Client: The target is a NifU-like protein from the Parcubacteria group: MNIYAQNILNHYQCPRHRGEMPAADASGRELNRSCGDEMTVYVKIKDGLVSAISFTGKGCAISTAAISILSEELIGLSKNEILKMDIDDIRKLLGIEISWRREKCALIGLRALQGALRSLGSDKL

The starting nanobody, numbered sequentially, is: QVQLVESGGALVQPGGSLRLSCAASGFSVSGKLTRWYRQAPGKEREWVAGMLRSGILTSYEDSVKGRFTISRDDARNTVYLQMNSLKPEDTAVYYCNVLYDEHYWGQGTQVTVSS

This is the structural model for those sequences.
């Protein structure tokens, strides 16, 4: 098993920052009815930058590993930096090819996070 | 004590290349957000390139995309900016920025692109 597959398995089996976030500044929920994946992502903002990310929900190995990695990787970024991210960033982080049919599942955590950030007013960022 | 020191700025002809270095001391750049900014005369400081905590994800300002590459050497505790196909519009003081417990800045290194 290569290092990328081991990293995905590790993040799937031991997700970072899984859990609800008391006093979150925003949350976002995404449901993929095609595969049944559902995620809620919580964020805290400090000085215009993301200071904490956590998530809850049900997902496959790819969707869970993606949000687990993102929850560590994106600390310190601004809303606008995160809103520019897309599937190519997820492919790079996971180090694997993601088929066209798996793209929505791979993105569910990122889309929930982006939704949470859009729900914040510009004066809060 | 935390310190960032940029080097590698020079006078170079259009189309040339430079590699800027940002040496860190007092902390490890591994696992930190690292960025390059620049400030041209009479303009505000602008973001140029960034690298996320793992070093896997990088991003660039549109005008430098495809020409500049940010990289990090954890063993040397140094961040780099490879600048290719330089243009007169790239003339600026270039600053390294690292987010550790707060934002740290170097003093800058001058890049001048001129015939």
């Amino acid at each position: 098993m290569n290092i990328y597959a081991q990293n995905i398995l590790n993040h799937y089996q031991c997700p970072r920052h899984r859990g609800e976030m008391p006093a979150a500044d925003a949350s976002g929920r995404e449901l993929n009815r095609s595969c049944g994946d559902e995620m809620t992502v919580y964020v805290k903002i400090k000085d215009g930058l993301v200071s904490a990310i956590s998530f809850t929900g049900k997902g496959c190995a790819i969707s869970t590993a993606a949000i687990s990695i993102l929850s560590e990787e994106l600390i310190g970024l601004s809303k606008n930096e995160i809103l520019k991210m897309d599937i190519d960033d997820i492919r790079k982080l996971l180090g694997i090819e993601i088929s066209w049919r798996r793209e929505k599942c791979a993105l569910i955590g990122l889309r929930a996070l982006q939704g949470a950030l859009r729900s914040l007013g510009s004066d809060k960022l | 004590q935390v310190q960032l020191v940029e080097s590698g700025g020079a006078l170079v002809q259009p189309g040339g290349s430079l590699r800027l270095s940002c040496a860190a001391s007092g902390f490890s750049v591994s696992g930190k957000l690292t960025r390059w900014y620049r400030q041209a005369p009479g303009k505000e400081r602008e973001w140029v390139a960034g690298m996320l905590r793992s070093g896997i994800l990088t991003s660039y300002e549109d005008s430098v995309k495809g020409r500049f590459t940010i990289s990090r050497d954890d063993a040397r505790n140094t961040v780099y900016l490879q600048m290719n196909s330089l243009k007169p519009e790239d003339t600026a003081v270039y600053y390294c920025n690292v987010l550790y417990d707060e934002h740290y800045w170097g003093q800058g290194t001058q890049v001048t692109v001129s015939s």

Consultant: All structures and binding effects discussed here are predictions, not experimental findings.

Client: The first trial is L52F, in the binder's CDR2. L52 rests against the target's E73 and L77. What happens?

Consultant: It outperforms the starting design in silico by a wide margin and becomes the current lead. F52 keeps those contacts and also reaches the target's L74 and M85. The larger ring probably fills this mostly hydrophobic patch better.

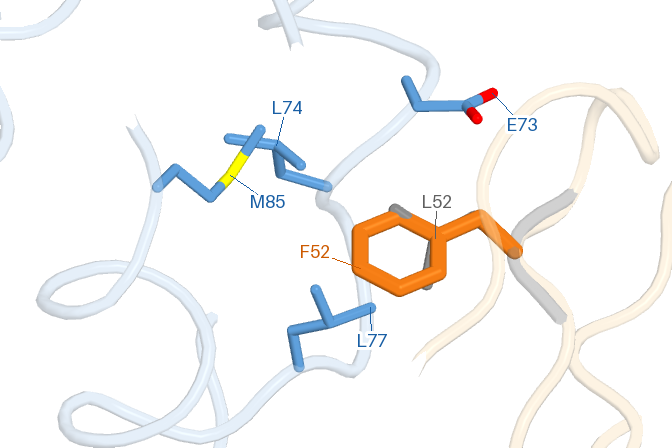
L52F beside target residues E73, L74, L77 and M85, with the old side chain gray, the new one orange and the target's residues blue. Each close-up shows one of several predicted models, with close polar atoms joined by dashes; the discussion ignores those that don't recur across predictions.

Client: What about F52G/L99F? F52 sits on that patch, while L99 in CDR3 only grazes the target's G76.

Consultant: The pair heavily underperforms the current lead in silico. No reliable binding pose emerges. Losing the ring to glycine is the likely cause, though L99F is not assessed separately.

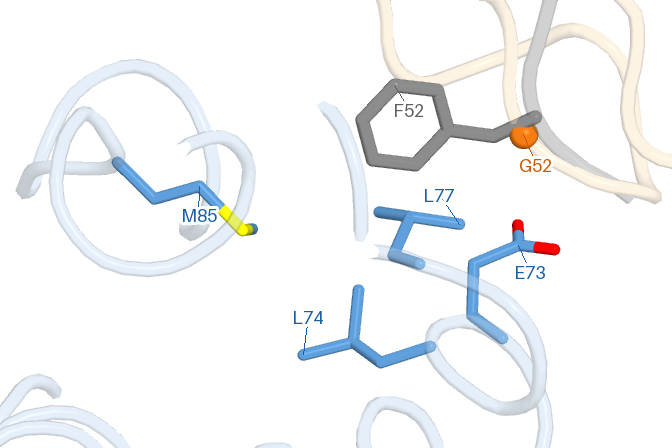
F52G, with target residues E73, L74, L77 and M85.

Client: Next is R35Y/I56F. R35 in CDR1 forms a salt bridge with the target's E81, and I56 in CDR2 lies against the target's K92 and L93.

Consultant: In silico, this variant underperforms badly, and its placement is uncertain. Tyrosine cannot supply the positive charge, and phenylalanine may be too bulky at 56. Either could be responsible.

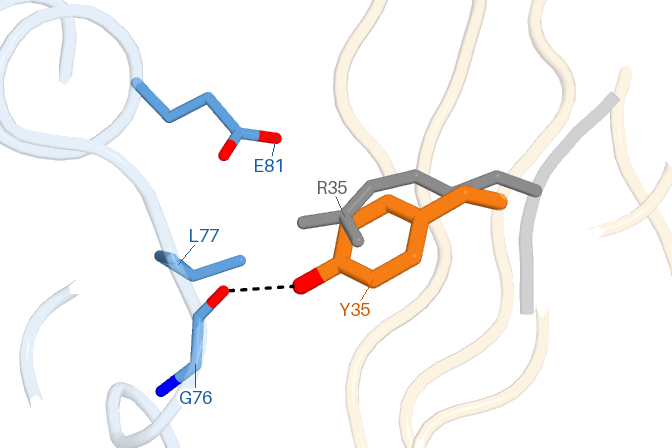
R35Y, with target residues G76, L77 and E81.

Client: And F52S alone, replacing the ring that touches the target's E73, L74, L77 and M85?

Consultant: It underperforms by a large margin in silico, with no dependable pose. This isolates position 52: a small polar side chain presumably cannot cover the target's leucines and methionine.

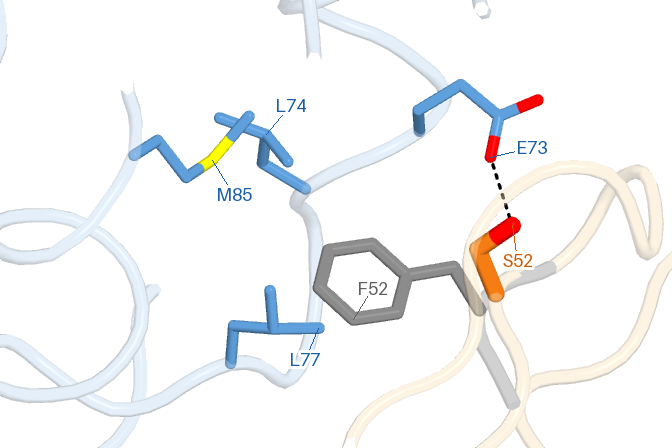
F52S, with target residues E73, L74, L77 and M85.

Client: F52L/R53S returns leucine to that patch and replaces CDR2's R53, which leans on the target's I75 and hydrogen-bonds to its backbone. How does it fare?

Consultant: It greatly underperforms the current lead in silico, and no clear pose is found. The starting design has a defined interface with L52, so losing R53 probably adds to the cost of losing the ring.

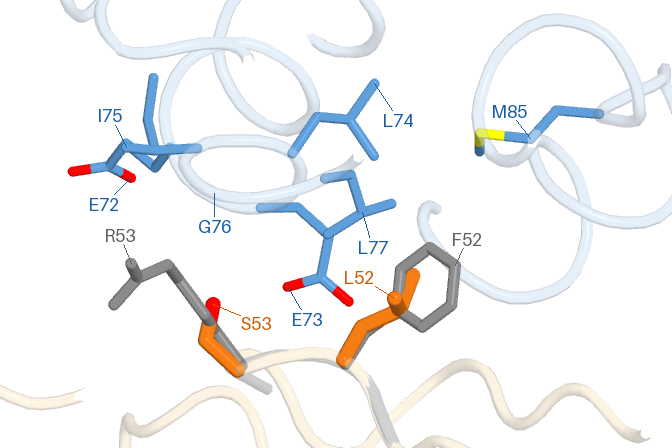
F52L/R53S laid onto the earlier design's pose, with target residues E72 to L77 and M85.

Client: What does I56F/S59H do? I56 touches the target's K92 and L93, while S59, also in CDR2, has no consistent partner.

Consultant: The result is marked underperformance in silico, without a trustworthy pose. Both variants containing I56F fare poorly, which suggests that a ring fits badly there, but neither isolates it.

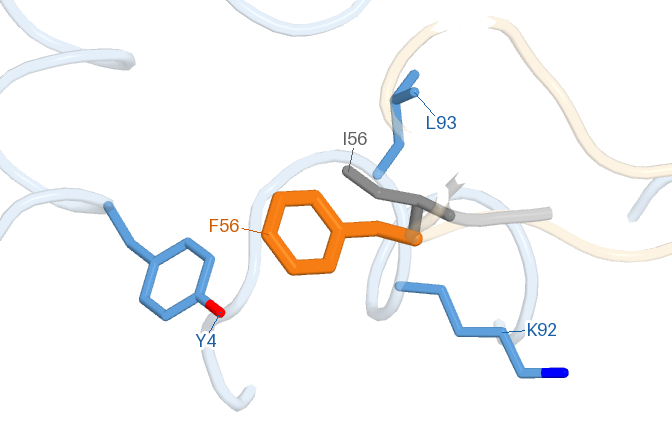
I56F, with target residues Y4, K92 and L93.

Client: Consider R53P/S54G. R53 holds the backbone of the target's I75, and its neighbor S54 hydrogen-bonds to the target's E73 through both backbone and side chain.

Consultant: This strongly underperforms in silico. The binder cannot be placed with confidence. Proline and glycine remove the hydrogen-bonding side chains and may also reshape CDR2, since one restricts the backbone and the other loosens it.

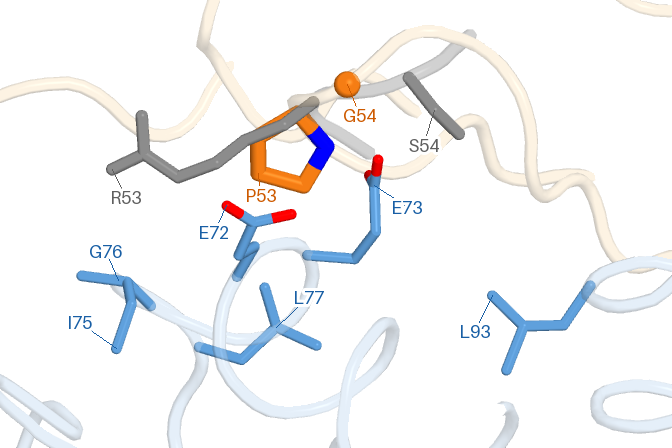
R53P/S54G, with target residues including E72, E73 and I75.

Client: How about L33N/L99Y? L33 in CDR1 lies on the target's G76 and L77, and L99 just brushes that same G76.

Consultant: Together they outperform the L52F design in silico, so both join the current lead. N33 hydrogen-bonds to the backbone of the target's I75, and Y99 meets the target's L49. Elsewhere, the binder's R35 gains a hydrogen bond to the target's G76 backbone, and framework residue D62 forms a salt bridge with the target's K84. The binder's R53 shifts its hydrogen bond from the target's I75 backbone to that of E72. Exposed backbone plausibly suits asparagine's amide, and tyrosine reaches farther than leucine, but the credit cannot be divided.

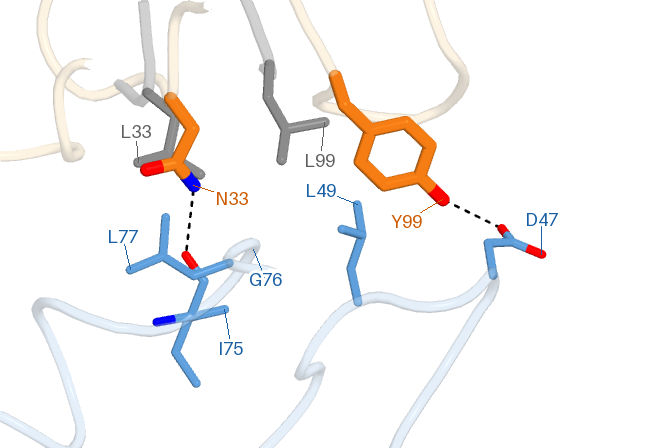
L33N/L99Y, with target residues D47, L49, I75, G76 and L77.

Client: On this new background, what does F52L do? The ring still contacts the target's E73, L74, L77 and M85.

Consultant: Leucine underperforms sharply in silico, leaving no convincing pose. The newly gained contacts apparently cannot make up for the ring.

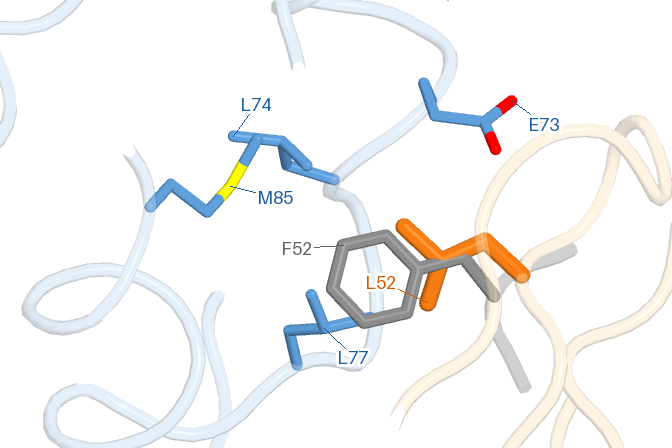
F52L, with target residues E73, L74, L77 and M85.

Client: Then I56E/Y99L, where I56 touches the target's K92 and L93, and Y99 its L49?

Consultant: It underperforms the current lead severely in silico, with the pose unresolved. Glutamate might seem a match for lysine, but it probably sacrifices nonpolar contact with K92's carbon chain and L93. Losing the tyrosine may contribute too.

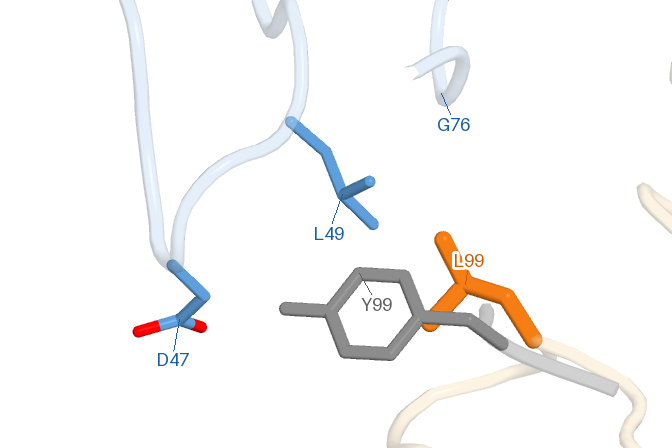
Y99L laid onto the earlier design's pose, with target residues D47, L49 and G76.

Client: Take R35W/L57E. R35 engages the target's E81 and G76 backbone, and L57 in CDR2 sits against the target's D89, K92 and L93.

Consultant: In silico the pair underperforms by a long way, and no pose is credible. Tryptophan gives up the salt bridge, while glutamate would bring negative charge near the target's D89. Both are plausible causes.

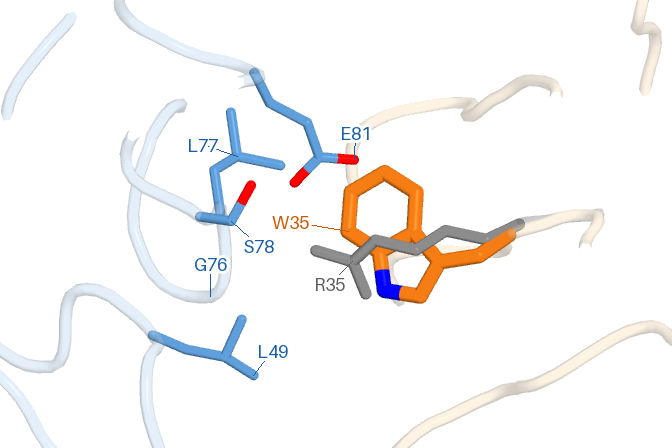
R35W laid onto the earlier design's pose, with target residues L49, G76, L77, S78 and E81.

Client: What of S28T, at a CDR1 position with no stable target contact?

Consultant: It roughly matches the current lead in silico and is not carried forward. T28 also has no regular partner, so its extra methyl group probably matters little.

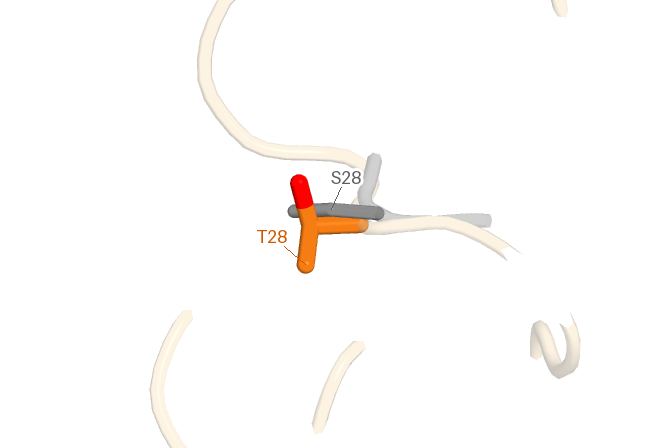
S28T, with no target residue close enough to be drawn.

Client: N33L/F52L restores the starting leucines. N33 bonds to the target's I75 backbone, and F52 covers the patch around the target's L74 and M85. What follows?

Consultant: It plainly underperforms in silico. L33 returns to the target's G76 and L77, and L52 reaches only its E73 and L77. The binder's D62 loses its salt bridge, although R53 touches the target's E73 and regains the I75 backbone bond. Poorer coverage of the patch probably contributes. The penalty is milder than for F52L alone, so positions 33 and 52 may influence each other.

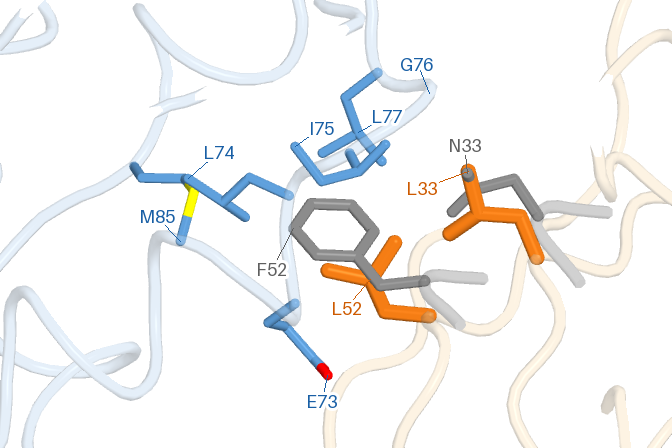
N33L/F52L, with target residues E73 to L77 and M85.

Client: And K32Q/L57V? K32 in CDR1 has no steady partner, while L57 touches the target's D89, K92 and L93.

Consultant: This variant outperforms the current lead in silico and takes its place. Q32 makes no lasting contact, and V57 keeps the target's D89 and L93 but leaves K92. The binder's N33 now touches the target's L77, while R53 rests on the target's E73 and moves its backbone bond from E72 to I75. The smaller valine may let the loops settle better, but the contacts do not clearly explain the gain, and K32Q could contribute.

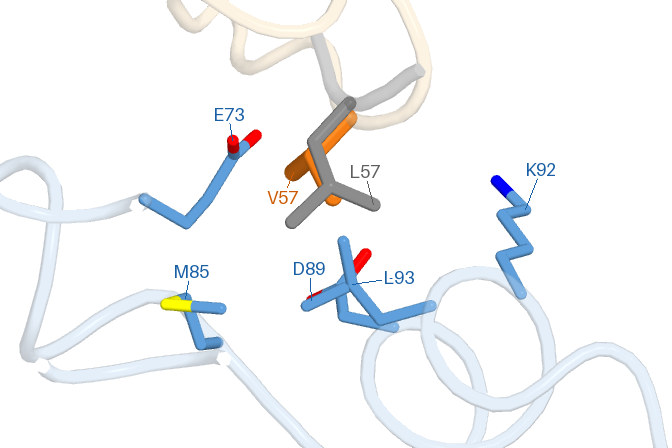
L57V, with target residues E73, M85, D89, K92 and L93.

Client: What happens with R35T/S59A? R35 pairs with the target's E81 and bonds to its G76 backbone. S59 now lightly touches the target's E81 and K84.

Consultant: It underperforms substantially in silico, yielding no reliable pose. Threonine is short and uncharged, so losing arginine is the likelier cause. Every R35 replacement fares poorly, though always alongside another change.

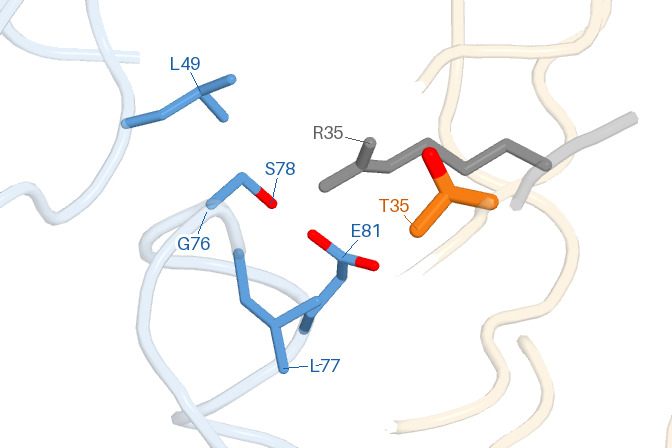
R35T, with target residues L49, G76, L77, S78 and E81.

Client: How does N33L/V57L do? N33 contacts the target's I75 backbone and L77, and V57 its D89 and L93.

Consultant: By a large margin, it underperforms in silico. L33 lies on the target's G76 and L77 without the hydrogen bond, and L57 reaches its K92 again. The binder's W47 and D62 lose their contacts with the target's K84, and R53 loses its contact with E73. The leucines may shift how the binder sits, though neither can be blamed alone.

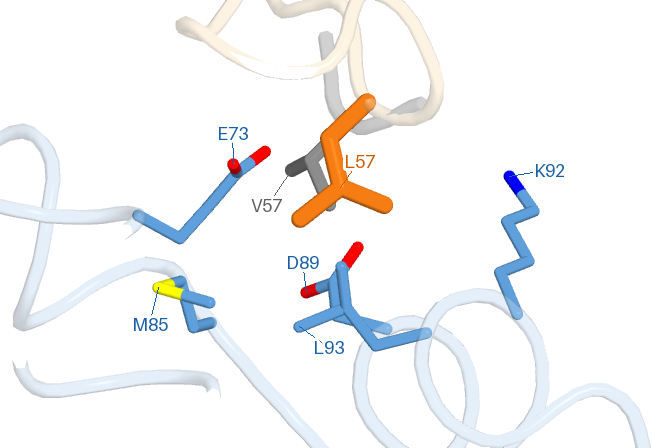
V57L, with target residues E73, M85, D89, K92 and L93.

Client: Which design is best overall?

Consultant: The one carrying K32Q/L33N/L52F/L57V/L99Y, which far outperforms the start in silico and has a confidently predicted interface: QVQLVESGGALVQPGGSLRLSCAASGFSVSGQNTRWYRQAPGKEREWVAGMFRSGIVTSYEDSVKGRFTISRDDARNTVYLQMNSLKPEDTAVYYCNVYYDEHYWGQGTQVTVSS

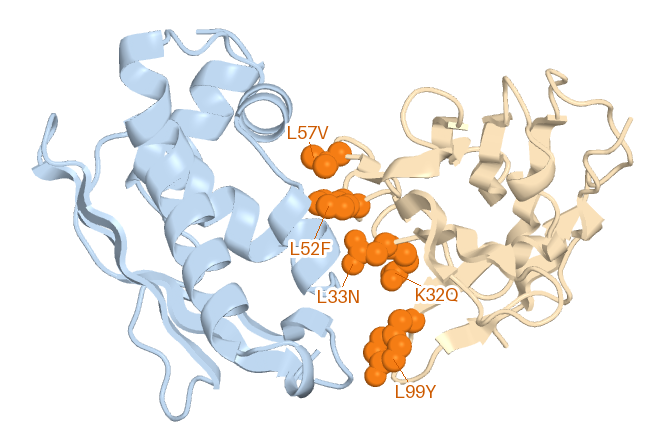
The final complex, with the target pale blue, the binder pale orange and the side chains that differ from the start as orange spheres.

Client: What does this target want from a binder?

Consultant: The predictions most clearly favor phenylalanine at binder position 52, covering the target's E73, L74, L77 and M85. Around it they favor hydrogen-bonding side chains: N33 and R53 for the target's I75 backbone, S54 for its E73, and a long, positive R35 for its G76 backbone and E81.

Branched aliphatic I56 and V57 appear to suit the target helix around L93. The binder's aromatic Y99 lies against the target's D47 and L49 and hydrogen-bonds to D47. In the framework, W47 rests on the target's E81 and K84, and D62 pairs with that lysine. These preferences are less certain, because they come from paired changes or from contacts alone.

The predictions argue against shrinking position 52 and, more tentatively, against replacing R35, R53 or S54, restoring leucine at 33, or placing a ring at 56 or glutamate at 56 or 57.